# Fitting a helical minibinder to diadenosine hexaphosphate hydrolase

The site on this bacterial diadenosine hexaphosphate hydrolase posed a problem of mixed chemistry. Aromatic and aliphatic side chains lay among glutamates and lysines, so a binder had to cover greasy surface while leaving the charges with water or a suitable partner.

Target sequence: MRYELAATTFVFNGDRFAIHFHEKVKKWLPPGGHVEQNELPHEAAIREVLEELGVKPRLLFNSSPDYGIETVPLPVAILVENIDGEHCHTDMIYAAVSDSETIIEPFSWVTIEEAELMGAPKDVVVLAKECLEIVRKAGSRQQPSSHPHKSL

Starting binder, 67 residues: QLKLSELKKLYEQAYRQAEKELKKRLKEVKKNGNLSKKELEELEDKAEAEFFNRAFKLFKALKKKAQ

Predicted starting complex, target first:
């Protein structure tokens, strides 16, 4: 059995996340792809989002303790996906936000309800719910602040 | 705000419209090509993906009109 690393990112704009119907996998999926040689999984997540959606994501993750060595953003989940019986993906799942509404076709912003209606896989629906909860918690910690860093 | 039953009807409408286009495209591909089995499968996979993505785009347009 051969294992390869992949990264998949649930990018939210409000309560909507980006998915498309993937030509080869034949499923509604968020952006993602293989982790390349000499690349960290969170770097692959950001690269795939930029390449596939045309937006710069902000990853949401729990902070790590100071171990005295460099740490990386934690994924929300890690899944093993059997591709063809001889090849598996270890899929690193990230939650992210983007303020940009413009994304590259064929991706679309969908609610979780819409994703279910369209027949998205159960794991996509469950993970989208988990990621949305993380997005909402990050937003709910927001105080009425006069310090927004809105992009120009 | 649309109820789930209304959303389902709009999605079914969009799906049927996109499905009609898919069926026509697949007939043309099979009719006009001396394609290998692999080439035919690749074209069908592409057409299927375009169908699903188009069905959702049509659904979004119908949803906006209904609001």
């Amino acid at each position: 059995m051969r294992y390869e690393l992949a990264a998949t990112t649930f990018v939210f704009n409000g309560d909507r996340f980006a998915i498309h119907f993937h030509e080869k996998v034949k499923k509604w999926l968020p952006p993602g792809g293989h982790v390349e040689q000499n690349e960290l999984p969170h770097e692959a997540a950001i690269r795939e989002v930029l390449e596939e959606l045309g937006v710069k994501p902000r990853l949401l993750f729990n902070s790590s303790p100071d171990y005295g060595i460099e740490t990386v953003p934690l994924p929300v989940a890690i899944l093993v996906e059997n591709i063809d019986g001889e090849h598996c993906h270890t899929d690193m799942i990230y939650a992210a936000v983007s303020d940009s509404e413009t994304i590259i076709e064929p991706f679309s912003w969908v609610t979780i309800e819409e994703a279910e209606l369209m027949g998205a896989p159960k794991d996509v629906v469950v993970l989208a719910k988990e990621c949305l909860e993380i997005v909402r918690k990050a937003g709910s910690r927001q105080q009425p602040s006069s310090h927004p860093h809105k992009s120009l | 705000q649309l109820k789930l039953s209304e959303l389902k009807k709009l999605y079914e409408q969009a799906y049927r419209q996109a499905e009609k286009e898919l069926k026509k495209r697949l007939k043309e591909v099979k009719k006009n090509g001396n394609l290998s089995k692999k080439e035919l499968e690749e074209l069908e996979d592409k057409a299927e993906a375009e169908f699903f993505n188009r069905a959702f785009k049509l659904f979004k347009a119908l949803k906006k009109k209904a609001q």

Every structure and every effect on binding described here was computed, not measured. Each round mutated the best design so far, called the parent, and was compared with it.

The binder's first helix lay against the target's helical E113, L117 and M118. Its second helix ran from the target's E23 and K26, across the strand residues F21 and W28, to E114.

## The helical patch and the strands

Round 1 made L4F in the binder's first helix, where leucine had touched the target's E113. The mutation was predicted to be harmless but no help, and was not kept. Phenylalanine reached L117 as well as E113, without evident benefit.

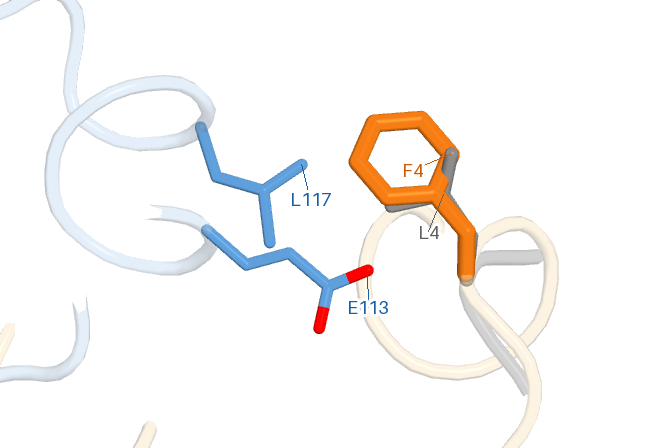
L4F beside the target's E113 and L117, with the old side chain gray, the new one orange and target residues blue. These views use one predicted model apiece and draw its polar contacts as dashes; the discussion ignores those that don't recur across predictions.

Round 2 introduced D45V/K46R in the second helix. D45 had formed a salt bridge with the target's K26, and K46 had rested against E23. The modelled interface deteriorated, and the parent stayed. Both new residues touched E23, but valine could not pair with K26. That loss was a possible cost, though the two mutations were not separated.

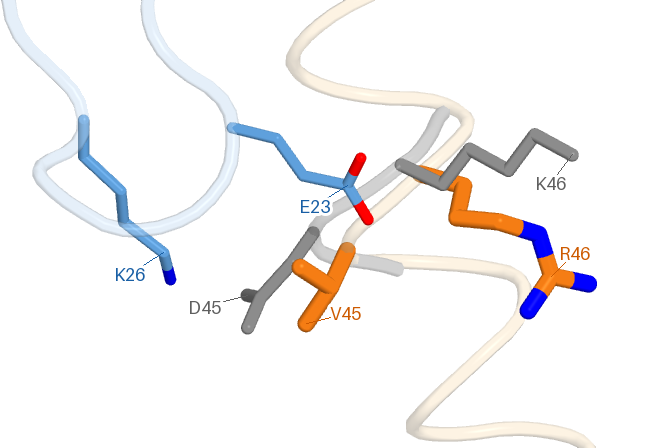
D45V/K46R with the target's E23 and K26.

In round 3, F52L replaced a ring that lay against the target's F21 and W28. The variant was predicted to bind worse and was dropped. Leucine retained only F21, and the binder's L4 lost E113. The shorter, branched side chain probably could not span both aromatics.

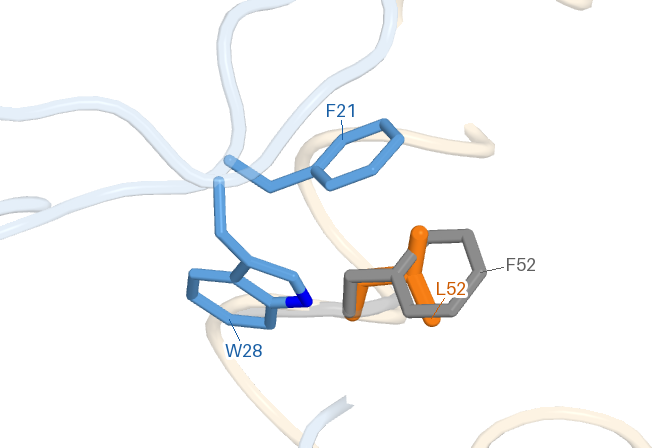
F52L with the target's F21 and W28.

Round 4 combined Y11W/F52M/F59M. Y11 had contacted the target's L117 and M118, F52 its F21 and W28, and F59 its E114 and L117. This design was expected to be a stronger binder and became the parent. W11 kept both of tyrosine's partners, M59 kept only E114, and the binder's L7 gained L117. Unlike leucine, the long, flexible M52 reached both aromatics. A broader ring at 11 may have helped, but no single mutation could be credited.

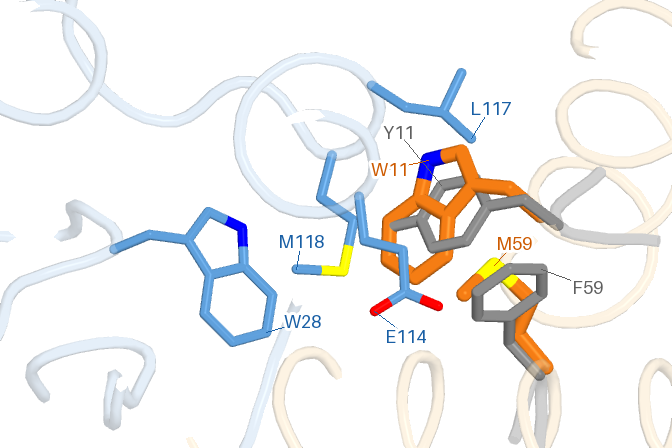
Y11W/F59M with the target's W28, E114, L117 and M118.

Round 5 tried L7Y/W11M, altering two residues that met the target's L117, with W11 also on M118. The pair was predicted to be very harmful and was discarded. Y7 touched E114 and L117, M11 held only M118, and L4 lost E113. New polar contacts from the binder's K57 and K60 did not compensate. Poorer packing of the first helix was a plausible cause.

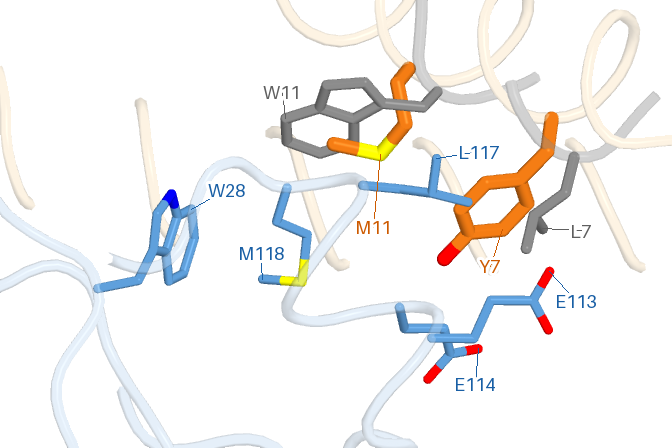
L7Y/W11M with the target's W28, E113, E114, L117 and M118.

## The middle of the site and its polar edges

Round 6 made F56V, at a ring that had contacted the target's S108, V110, E114 and M118. The modelled interface improved, and this became the parent. Valine sat against W28 and M118. Elsewhere L4 gained L117 as W11 lost it, and K60 formed a hydrogen bond to the backbone of the target's W109. The smaller side chain may have let the helix settle more comfortably against the strands.

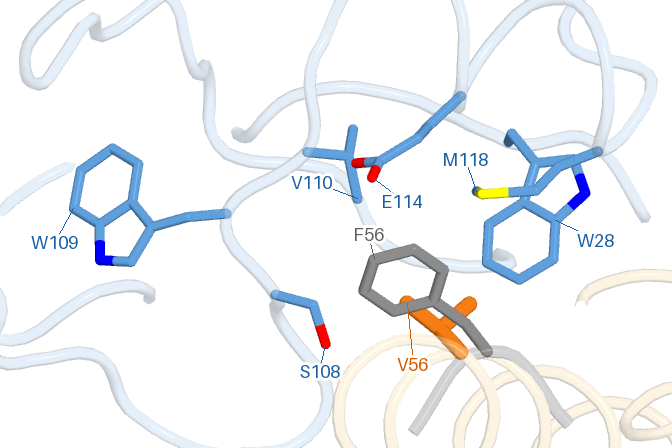
F56V with the target's W28, S108, V110, E114 and M118.

Round 7 brought L4F/D45R/K60N. L4 had touched the target's E113 and L117, D45 had paired with K26, and K60 had bonded to the W109 backbone. Predicted binding was about unchanged, so the parent remained. F4 kept the same partners, N60 only grazed W109 and E114, and W11 regained L117. R45 lay along K24 and K26 and formed a salt bridge with E23, suggesting that this mixed-charge edge could offer a partner to either sign.

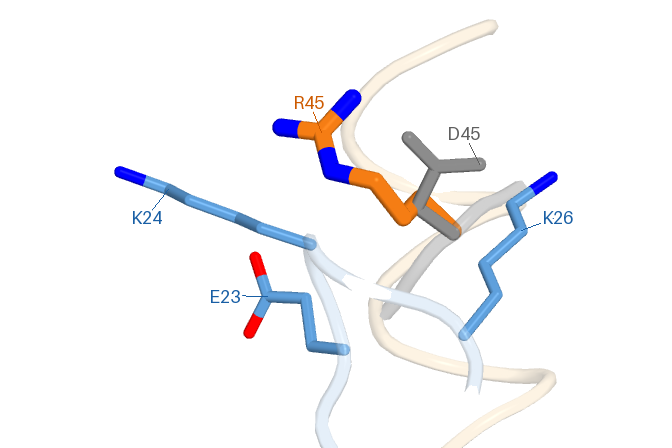
D45R with the target's E23, K24 and K26.

Round 8 tested M59Q, where methionine had leaned on the target's E114. The variant was expected to be a much weaker binder and was rejected. It could not be placed on the target with confidence, so its contacts were unknown. Glutamine is close to methionine in size, which made its polarity the likelier problem.

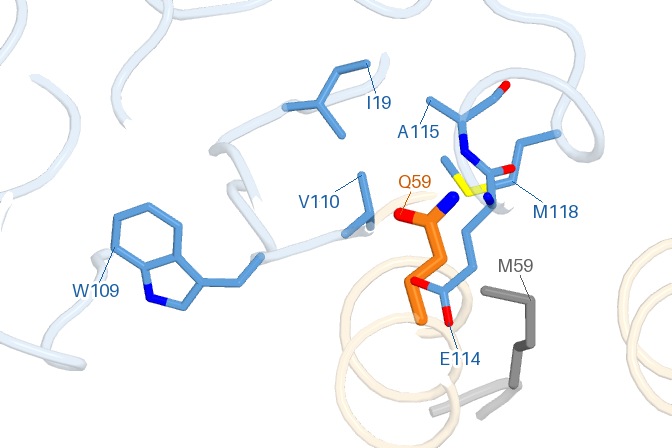
M59Q laid onto the parent's pose, with the target's I19, W109, V110, E114, A115 and M118.

Round 9 combined W11F/E42K/K63A. In this parent, W11 contacted the target's W28 and M118, E42 brushed E23, and K63 paired with E114 while lying near the like-charged R16. The modelled interface deteriorated sharply, and none was kept. F11 touched only M118, neither K42 nor A63 made a lasting contact, and L7 lost E113, although K60 now paired with E114. Either the smaller ring or the loss of K63 could have contributed.

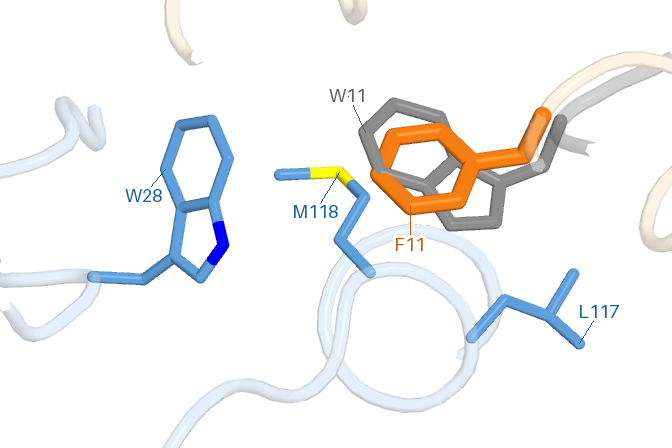
W11F with the target's W28, L117 and M118.

Round 10 made L7F/K8R/E42Q. L7 had lain against the target's E113, E114 and L117, K8 against L117, and E42 just within reach of E23. The design was predicted to bind far worse and was set aside. F7 lost E113, R8 scarcely met L117, Q42 stayed marginal, and M59 lost E114. The bulkier residues may have disturbed the fit around L117.

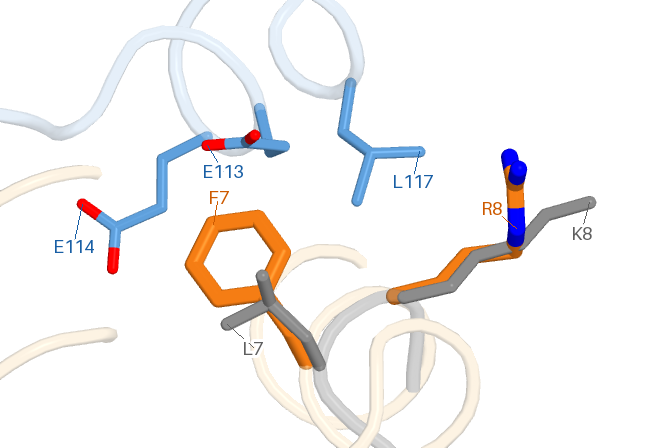
L7F/K8R with the target's E113, E114 and L117.

In round 11, N53D changed an asparagine that touched the target's H20, F21 and P106 and hydrogen-bonded to the F21 backbone. The mutation was predicted to be severely harmful and was not adopted. Aspartate retained only P106 and sat near the negative E105, while K46 lost E23. Its shape is nearly that of asparagine, so the likely causes were charge repulsion and the missing amide hydrogen-bond donor.

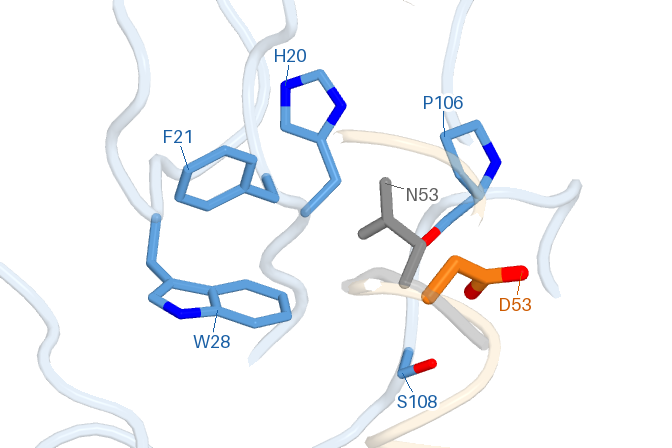
N53D with the target's H20, F21, W28, P106 and S108.

## Around the target's M118

Round 12 tried M59L at the methionine beside the target's E114. It was predicted to be neutral, and methionine stayed. Leucine made no persistent contact with the target. Set beside the glutamine result, this suggested that nonpolar character mattered more here than the E114 contact itself.

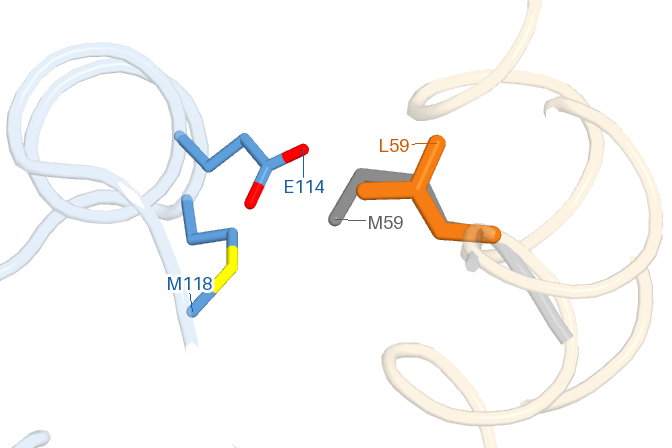
M59L with the target's E114 and M118.

Round 13 paired L7H/W11Y. L7 had touched the target's E113, E114 and L117, and W11 its W28 and M118. A much weaker binder was expected, and the parent was retained. H7 kept only L117, Y11 kept only M118, and K46 lost E23. Both replacements were more polar and probably covered this patch less well.

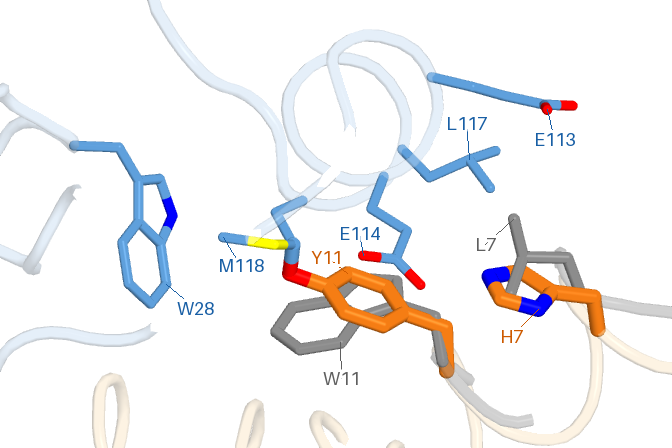
L7H/W11Y with the target's W28, E113, E114, L117 and M118.

Round 14 introduced K46I/V56W, where K46 had met the target's E23 and V56 its W28 and M118. Predicted binding was far worse, and both were dropped. I46 still touched E23, but without a complementary charge. W56 hydrogen-bonded to S108 and took up the original phenylalanine's contacts. W11 regained L117, while L4 and L7 lost it and L7 also lost E113. Bulk at 56 may have displaced the first helix, consistent with round 6, though K46I could have shared the blame.

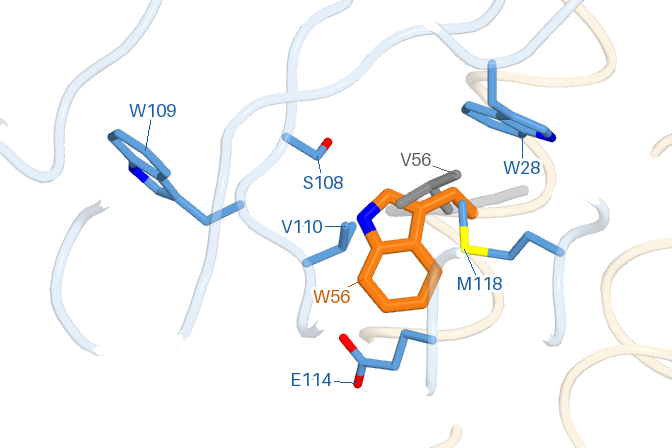
V56W with the target's W28, S108, V110, E114 and M118.

Round 15 made W11R/D45E, replacing the ring on the target's W28 and M118 and the aspartate paired with K26. The modelled interface deteriorated greatly, so the parent stood. R11 touched L117 and M118 and bonded to the L117 backbone. E45 paired with K24 but approached the like-charged E23. The binder's Y15 and M59 gained M118, while L4 and L7 lost E113. A charge on the nonpolar patch was one likely liability, and repulsion from E23 another.

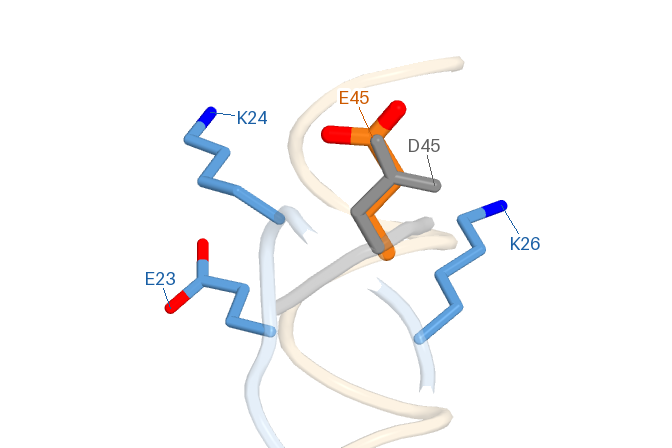
D45E with the target's E23, K24 and K26.

Round 16 tested W11F alone, again altering the contact with the target's W28 and M118. It was predicted to be strongly harmful and was not carried forward. F11 touched L117 and M118 but not W28, and L7 lost E113. This mutation could have accounted for round 9 by itself. Tryptophan's larger surface probably filled the space better than the other side chains tried there.

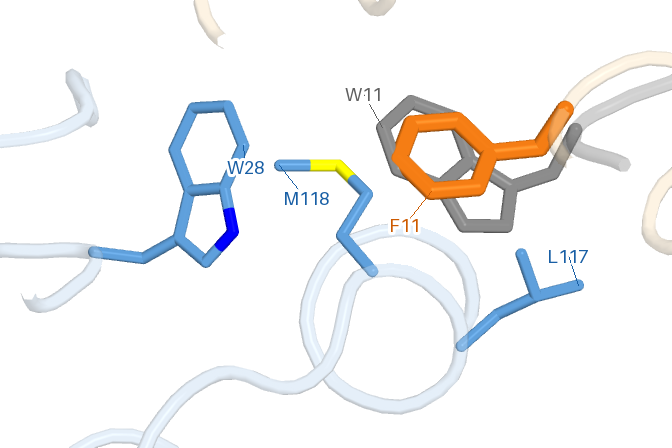
W11F with the target's W28, L117 and M118.

## The glutamates E105 and E114

Round 17 combined K57R/K60H. K57 had rested against the target's E105, and K60 had bonded to the W109 backbone. The design was predicted to bind better and became the parent. R57 formed a salt bridge with E105, H60 exchanged the backbone bond for a hydrogen bond to E114, and K63 no longer sat close to the target's R16. Better pairing with the glutamates was the likely reason, though neither mutation was tested alone.

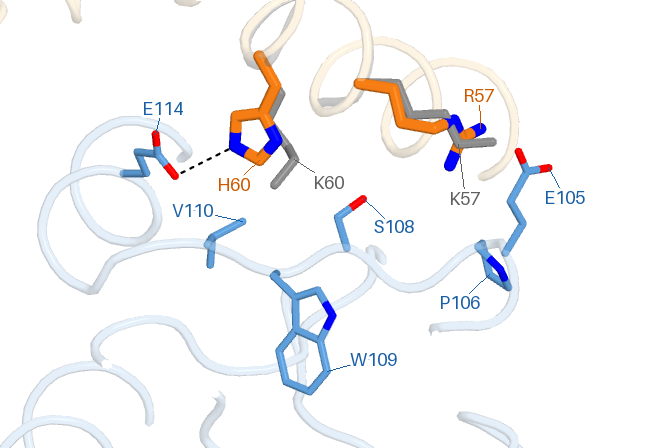
K57R/K60H with the target's E105, P106, S108, W109, V110 and E114.

## What this target wants from a binder

The best design came from round 17 and carried Y11W/F52M/F56V/K57R/F59M/K60H. It had a confidently modelled interface and was predicted to bind far better than the starting binder.

Its sequence: QLKLSELKKLWEQAYRQAEKELKKRLKEVKKNGNLSKKELEELEDKAEAEFMNRAVRLMHALKKKAQ

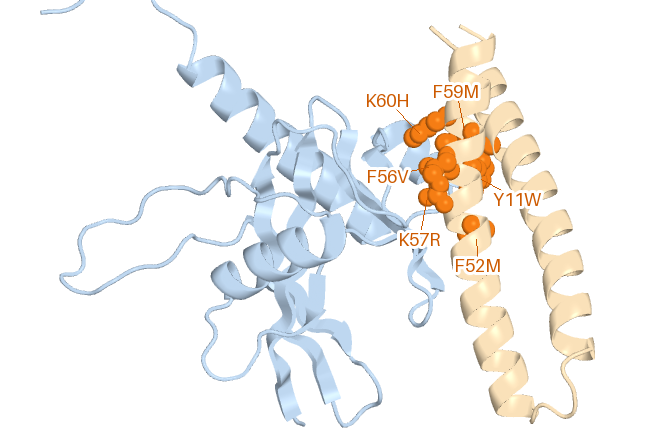
The whole final complex, with the target pale blue, the binder pale orange and side chains that differ from the start as orange spheres.

On the first helix, the predictions favored tryptophan at 11, against the target's M118. Its contacts with W28 and L117 varied between models, and the W28 contact was absent from the best design, so contacts alone did not explain the preference. L4, L7 and K8 covered the target's L117. Position 4 tolerated phenylalanine, whereas rings at 7 appeared only in much poorer combinations.

On the second helix, the predictions favored a side chain at 52 that could span the target's F21 and W28, as methionine and phenylalanine did. They also favored a small valine at 56, a nonpolar residue at 59, and asparagine at 53 for its bond to the F21 backbone.

At the edges, the favored design matched the target's charges: D45 and E48 with K26, K46 beside E23, R57 with E105, and H60 and K63 with E114. The predictions argued against a smaller ring at 11, leucine at 52, a negative charge at 53, a large aromatic at 56 and a polar amide at 59.